Design review of a nanobody against an Alteromonadales thioester dehydrase

Target, a thioester dehydrase from Alteromonadales or possibly one domain of it: MTDLVKTEPEIMAVTAIEHGVRLILKVPEDLDYFQGHFPGAPILAGVVQLDWAMRLASEYLLKAPFHHIQLQVLKFQVVITPGMTLTLDFQHGQGNKFSFIYRSNKGVHASGRVVYER

Starting nanobody, numbered sequentially and not by an antibody scheme: EVQLVESGGGLVQPGRSLTLSCAASGFSIIFFILGWYRQAPGKQRELVAAIDLSQTNYADSVKGRFTISRDNAKNSIYLQMNSLRPEDTALYYCAADRPLRPRLVYWGQGTQVTVSS

Here is the predicted structure of the unmutated complex.
């Protein structure tokens, strides 16, 4: 698996929430991330969930590039599978911090807090 | 220099156990999907077990017998192999896959496991 072409969620909605932003994401069934991870049981890897959160926070929450310094309270719970519709909430914290939470009708999938610098 | 170095292979009798280790250097394993693969003569390389931040996955042929684990502080991953069978005989490879852009894939050189009477 060396050719990663289809790597993005579908962004269905972007709305303001208290101290942040909510994205509604569709996980495309044909993401290249599912090839080989895992045979017969495709799931979205935790590293991909982090990558999406960082890139989407840069674009929709901070509206600027940033460099993460630390990941705090990182949790992975319910697995994310092809075709899911997710809510990804970003909220500003004190200083250069933000939190992210992935949710669906199946519960919380992942969450964490990012300490960053510009 | 990036390296993955496997160790712990050897010749064992059926029913015995082995632990394979894989030490990573030159990069941090935390942002990689980590895996053990094996290749027997005349067969294609196959996934044995994988671990990332969120979960583990196992080939059906090893479920209940093999356990993958990781130690982020030692920058290492392990494969505990119990109840070994002759069909587990193979060259075992450690691999690290960062499935992001740019994609990074690193392989070890392999350690031989031979299960024979």
């Amino acid at each position: 698996m060396t050719d990663l072409v289809k790597t993005e969620p579908e962004i269905m909605a972007v709305t303001a929430i208290e101290h942040g932003v909510r994205l509604i994401l569709k996980v495309p069934e044909d993401l290249d991330y599912f090839q080989g991870h895992f045979p017969g049981a495709p799931i979205l890897a935790g590293v991909v969930q982090l990558d999406w959160a960082m890139r989407l926070a840069s674009e929709y929450l901070l509206k600027a590039p940033f460099h993460h310094i630390q990941l705090q309270v990182l949790k992975f719970q319910v697995v994310i599978t092809p075709g899911m519709t997710l809510t990804l909430d970003f909220q500003h914290g004190q200083g250069n911090k933000f939190s992210f939470i992935y949710r669906s009708n199946k519960g919380v999938h992942a969450s964490g807090r990012v300490v960053y610098e510009r | 220099e990036v390296q993955l170095v496997e160790s712990g292979g050897g010749l064992v009798q059926p029913g015995r156990s082995l632990t394979l280790s894989c030490a990573a250097s030159g990069f941090s394993i935390i942002f990689f999907i980590l895996g053990w693969y094996r290749q027997a003569p005349g067969k294609q390389r196959e996934l044995v077990a994988a671990i990332d931040l969120s979960q583990t996955n196992y080939a059906d042929s090893v479920k209940g017998r093999f356990t993958i684990s990781r130690d982020n502080a030692k920058n290492s991953i392990y494969l505990q192999m119990n109840s070994l069978r002759p069909e587990d005989t193979a060259l075992y490879y450690c691999a690290a896959d960062r499935p992001l852009r740019p994609r990074l894939v690193y392989w070890g050189q392999g350690t031989q496991v031979t299960v024979s009477s």

All structures and effects described here were predicted by a model, and none has been checked by experiment.

1. R103G removed a CDR3 arginine side chain that lay against target Met1. Predicted affinity was lower than for the starting design, which remained the incumbent. The variant could not be placed reliably on the target, so the cause was uncertain, though glycine may have both given up a contact and loosened the loop.

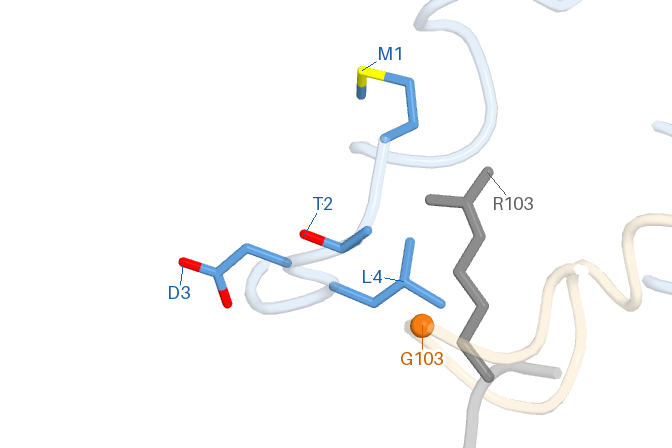
R103G overlaid on the starting design's pose, with the old side chain gray, the new residue orange, and target Met1, Thr2, Asp3 and Leu4 blue. The close-ups each come from a single predicted structure, whose polar contacts are dashed; the text counts only contacts that most of the models share.

2. N57Y replaced a CDR2 asparagine that touched target Phe38. The modelled interaction got stronger, and this variant became the incumbent. Tyr57 kept that contact and also reached target Pro39, suggesting that a broad ring covered this nonpolar stretch of loop better than a small amide did.

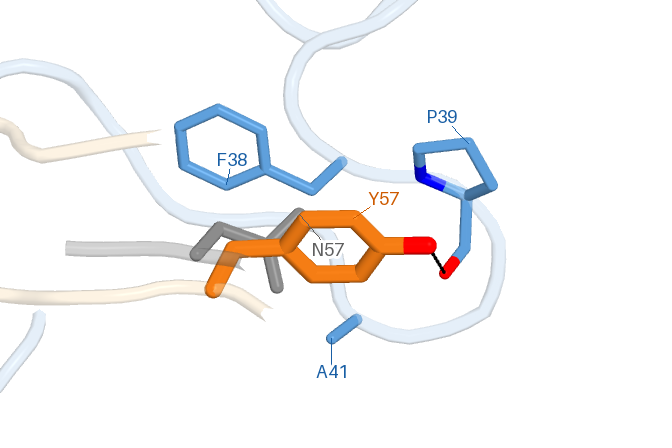
N57Y beside target Phe38, Pro39 and Ala41.

3. Y57T exchanged the tyrosine resting on target Phe38 and Pro39 for threonine. The variant came out behind in the prediction and was dropped. Thr57 met only Phe38, probably because it was too short to span the pair. A new contact between binder Arg101 and target Leu4 did not make up the difference.

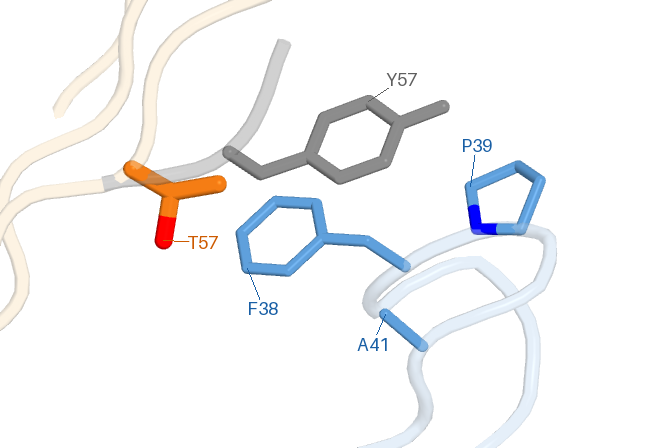
Y57T with target Phe38, Pro39 and Ala41.

4. F31L/I33M altered CDR1, where Phe31 touched target Leu50 and Ile33 sat against target His37, Phe38 and Ala45. The pair was predicted to weaken binding and was not kept. Leu31 only grazed target Val47, while Met33 retained the isoleucine's partners. Among other shifts, binder Asp97 gained a hydrogen bond to target His37, and binder Tyr57 lost target Pro39. Disturbed packing could explain the loss, but neither edit was isolated.

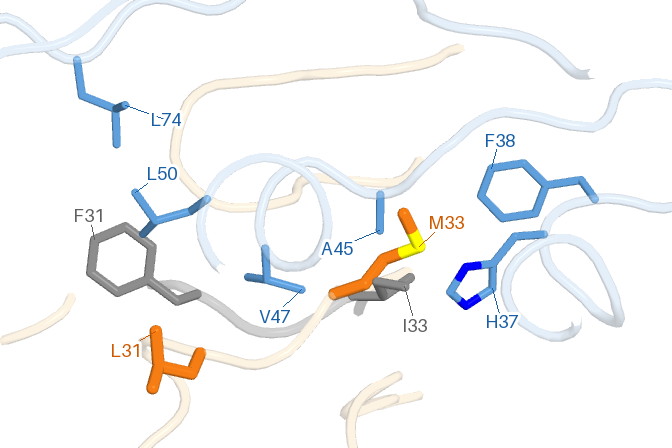
F31L/I33M among target His37, Phe38, Ala45, Val47 and Leu50.

5. L100P/R103G changed CDR3 at Leu100, which contacted target Val47, Val48 and Asp51, and at Arg103, which contacted target Met1 and Leu4. Predicted affinity was far lower, and the incumbent stood. No dependable bound arrangement emerged. R103G had already been unfavorable alone, so the loss could not simply be assigned to proline.

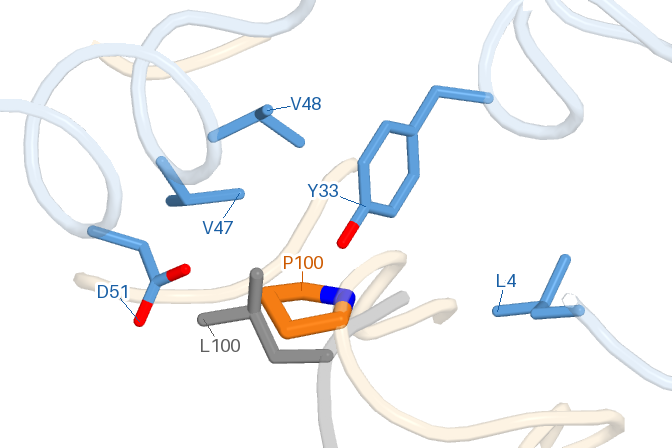
The L100P edit with target Tyr33, Val47, Val48 and Asp51.

6. Y57E/R101Q replaced the binder's ring on target Phe38 and Pro39, along with a CDR3 arginine near the similarly charged target Arg55. The combination was predicted to be harmful and was set aside. Glu57 made only glancing contact with target Ala41, as did Gln101 with target Asp3 and Leu4. Losing the aromatic packing may have outweighed any relief of charge repulsion.

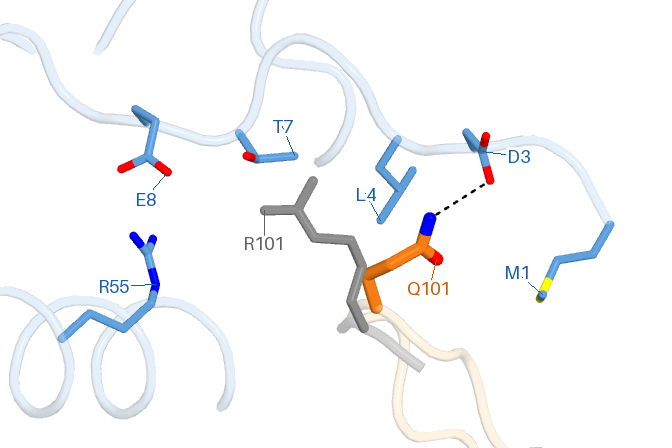
The R101Q edit near target Asp3, Leu4 and Arg55.

7. Y57L/L100V put smaller aliphatic side chains in place of binder Tyr57, on target Phe38 and Pro39, and binder Leu100, on target Val47, Val48 and Asp51. The modelled interaction got much weaker, and neither edit was kept. The variant's placement was too uncertain to read contacts from, and this result alone could not separate the edits.

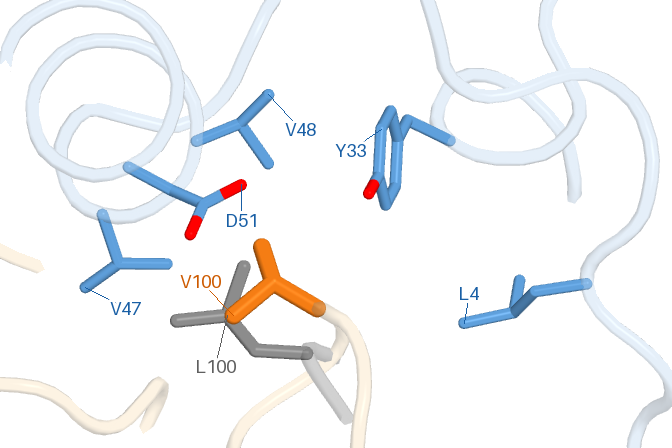
L100V, from Y57L/L100V, with target Tyr33, Val47, Val48 and Asp51.

8. Y57F/L100V removed just the hydroxyl from the ring on target Phe38 and Pro39, and again shortened the leucine on target Val47, Val48 and Asp51. Predicted affinity was about unchanged, so the incumbent stayed. Phe57 held both of the tyrosine's partners, and Val100 met target Tyr33, Val48 and Asp51. This variant differed from the previous one only at position 57, which implicated Leu57 in that loss and suggested that an aromatic ring mattered more than hydrophobicity alone.

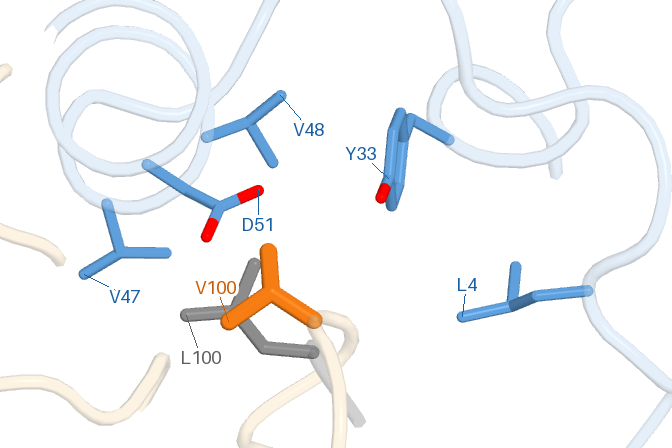
L100V, from Y57F/L100V, with target Tyr33, Val47, Val48 and Asp51.

9. F31I swapped the CDR1 phenylalanine on target Leu50 for isoleucine. The edit was predicted to be harmless, but offered no gain and was not adopted. Ile31 merely brushed target Val47, so the ring's contact with Leu50 appeared dispensable.

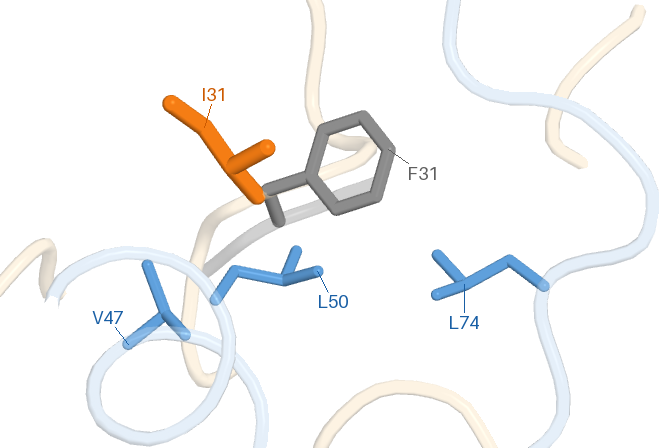
F31I near target Val47, Leu50 and Leu74.

10. Q55W/L100E changed CDR2 Gln55, which lay on target Ile43 and Val79, and CDR3 Leu100, on target Val47, Val48 and Asp51. The variant came out about level in the prediction and was not carried forward. Trp55 added target Phe38 and Ala41 to the glutamine's partners, and binder Asp97 gained a hydrogen bond to target His37. Glu100 pressed against target Asp51, bringing negative charges together. Better packing and repulsion may have cancelled, or both may have mattered little.

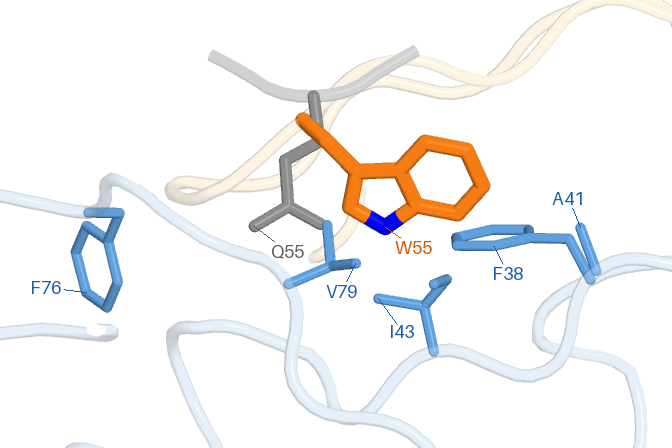
The Q55W edit among target Phe38, Ala41, Ile43 and Val79.

11. S54I/R98V replaced lightly engaged residues, CDR2 Ser54 at the edge of target Phe76 and CDR3 Arg98 at the edge of target Val47. Together the edits were predicted to weaken binding, and both were discarded. Ile54 settled against Phe76 and binder Arg101 reached target Leu4, but Val98 had no consistent partner. These contacts did not clearly explain the loss.

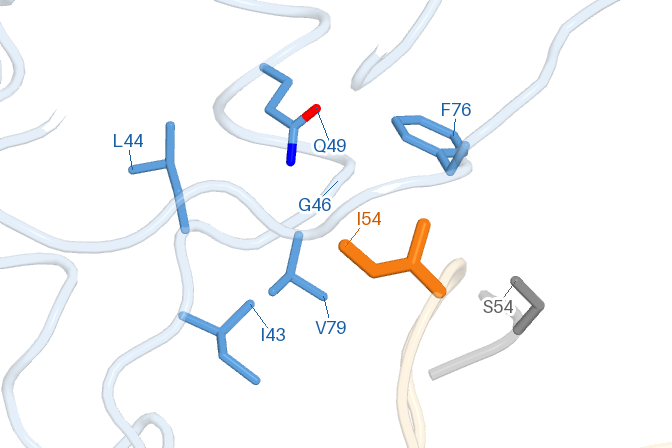
The S54I edit with target Ile43, Gly46, Phe76 and Val79.

12. L53W/S54M enlarged neighbors in CDR2, where Leu53 rested on target Gly46 and Phe76 and Ser54 skimmed that same phenylalanine. The modelled interaction stayed much the same, leaving the incumbent in place. Trp53 kept Phe76 and traded Gly46 for target Leu74, Met54 found no lasting contact, and binder Arg101 picked up target Leu4. The added bulk seemed to move the packing without improving it.

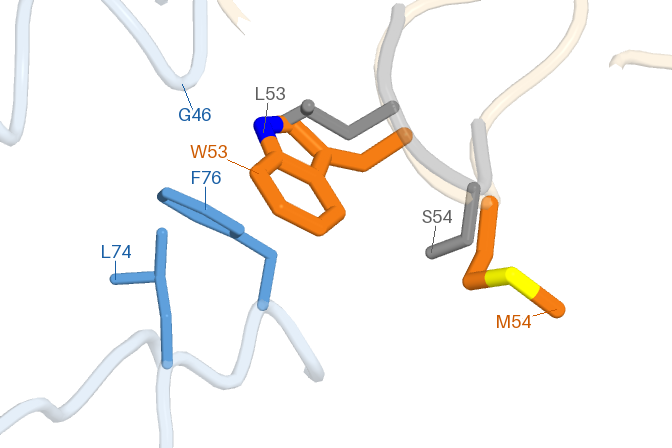
L53W/S54M beside target Gly46, Leu74 and Phe76.

13. I33L moved the branch point of the CDR1 side chain lying against target His37, Phe38 and Ala45. Predicted affinity was lower, so isoleucine stayed. Leu33 lost Ala45, binder Tyr57 shifted from target Pro39 to Ile43, and binder Gln55 shifted from target Ile43 to Phe76. A hydrogen bond from binder Asp97 to target His37 did not compensate. The Pro39 contact had also vanished in the Met33 variant, suggesting that isoleucine's shape helped seat the neighboring CDR2.

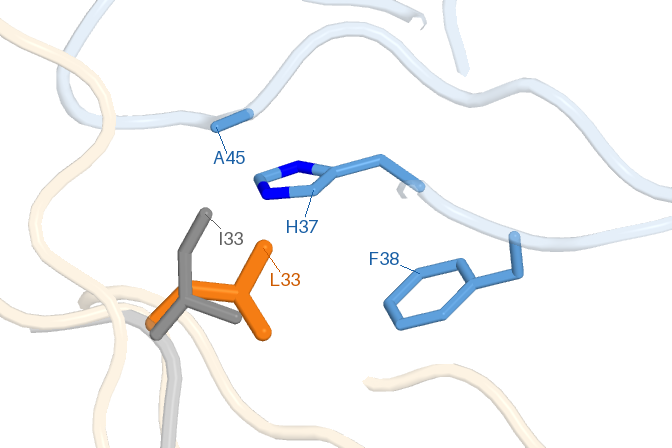
I33L with target His37, Phe38 and Ala45.

14. Q55V/L100P replaced the binder's glutamine on target Ile43 and Val79 and its leucine on target Val47, Val48 and Asp51. This variant came out ahead in the prediction, and both edits joined N57Y in the incumbent. Val55 touched target Phe38, Pro100 touched target Asp51, and binder Arg101 now lay against target Arg55. Valine may have added nonpolar cover at Phe38, or proline may have steadied CDR3, but neither could be credited separately. Proline was evidently tolerated here, with binder Arg103 intact.

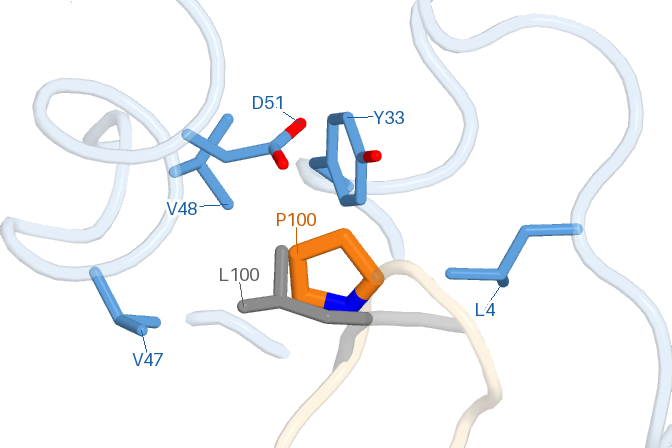
L100P, from Q55V/L100P, with target Tyr33, Val47, Val48 and Asp51.

15. Y57N restored the original asparagine in place of the tyrosine on target Phe38 and Pro39. The reversal was predicted to be very harmful and was rejected. Asn57 reached only Phe38, supporting the inference that a ring spanning both residues remained important with Val55 nearby.

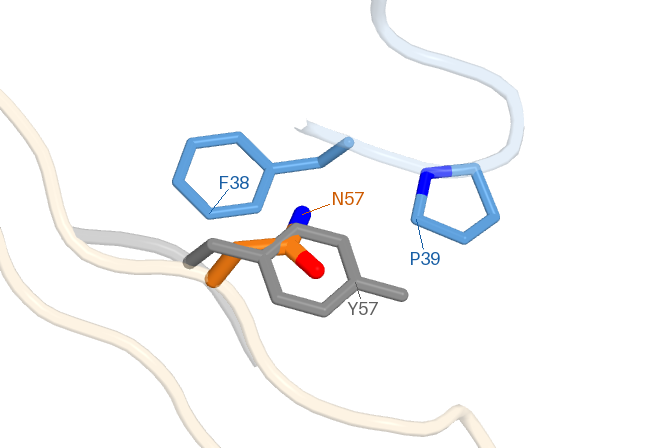
Y57N beside target Phe38 and Pro39.

16. Y57F, now as a single edit, took the hydroxyl off the ring contacting target Phe38 and Pro39. Predicted affinity was essentially the same, and tyrosine was retained. Phe57 preserved both contacts, so the hydroxyl probably contributed little.

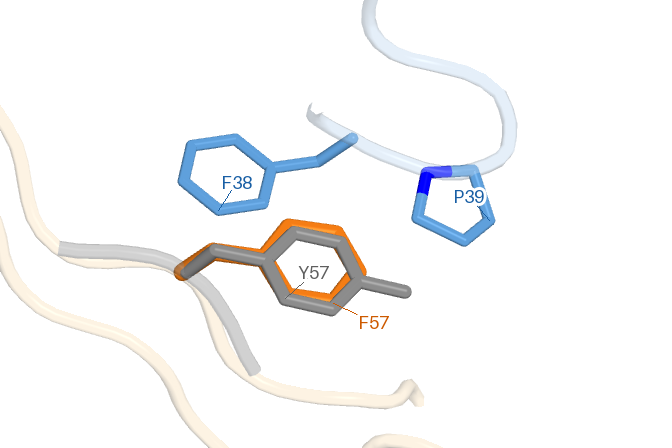
Y57F beside target Phe38 and Pro39.

17. R98Y replaced the CDR3 arginine that only just reached target Val47. The edit was predicted to strengthen binding greatly and entered the incumbent. Tyr98 rested on Val47, while binder Pro99 lost that contact. Binder Arg101 left target Arg55 to lie against target Asp3 and hydrogen-bond to the backbone of target Leu4, and the backbone of binder Arg103 formed a hydrogen bond to Asp3. The gain likely combined ring packing on a nonpolar side chain with a loop arrangement that eased repulsion and engaged the target's N-terminal segment.

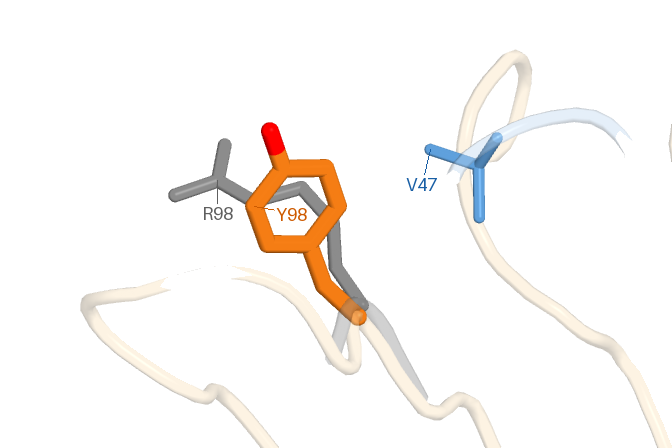
R98Y next to target Val47.

18. Y57W put a larger ring system in place of the tyrosine on target Phe38 and Pro39. The modelled interaction was about as strong as before, and the incumbent was kept. Trp57 touched the same pair, suggesting that a single ring already covered the useful surface.

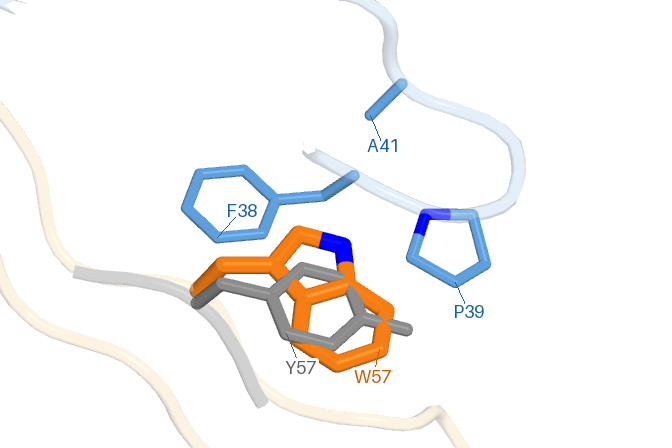
Y57W with target Phe38, Pro39 and Ala41.

The best design overall was variant 17, carrying Q55V/N57Y/R98Y/L100P. Its predicted affinity was far higher than that of the starting nanobody, and its interface was modelled with confidence.

Final sequence: EVQLVESGGGLVQPGRSLTLSCAASGFSIIFFILGWYRQAPGKQRELVAAIDLSVTYYADSVKGRFTISRDNAKNSIYLQMNSLRPEDTALYYCAADYPPRPRLVYWGQGTQVTVSS

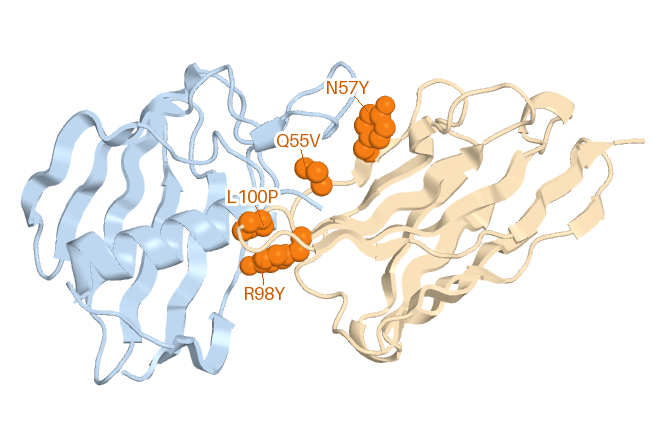
The whole final complex, with the target pale blue, the binder pale orange and the side chains of Q55V/N57Y/R98Y/L100P as orange spheres.

The predictions most clearly favored aromatic side chains at two binder positions. At 57, against target Phe38 and Pro39, tyrosine, phenylalanine and tryptophan served about equally. At 98, tyrosine against target Val47 gave a large predicted gain, accompanied by hydrogen bonds from binder Arg101 and Arg103 to the target's N-terminal segment. Isoleucine was preferred at 33, against target His37 and Ala45, and binder Val55 and Pro100 were favored as a pair. Binder positions 31 and 53 supplied nonpolar contacts near target Leu50 and Phe76, respectively, and tolerated some change.

The predictions argued against a small polar or aliphatic residue at 57, leucine at 33 and glycine at 103. The pairs F31L/I33M, Y57E/R101Q and S54I/R98V were also disfavored, although their edits were not separated. Extra bulk at binder positions 53 to 55 brought no net predicted benefit in the combinations tried.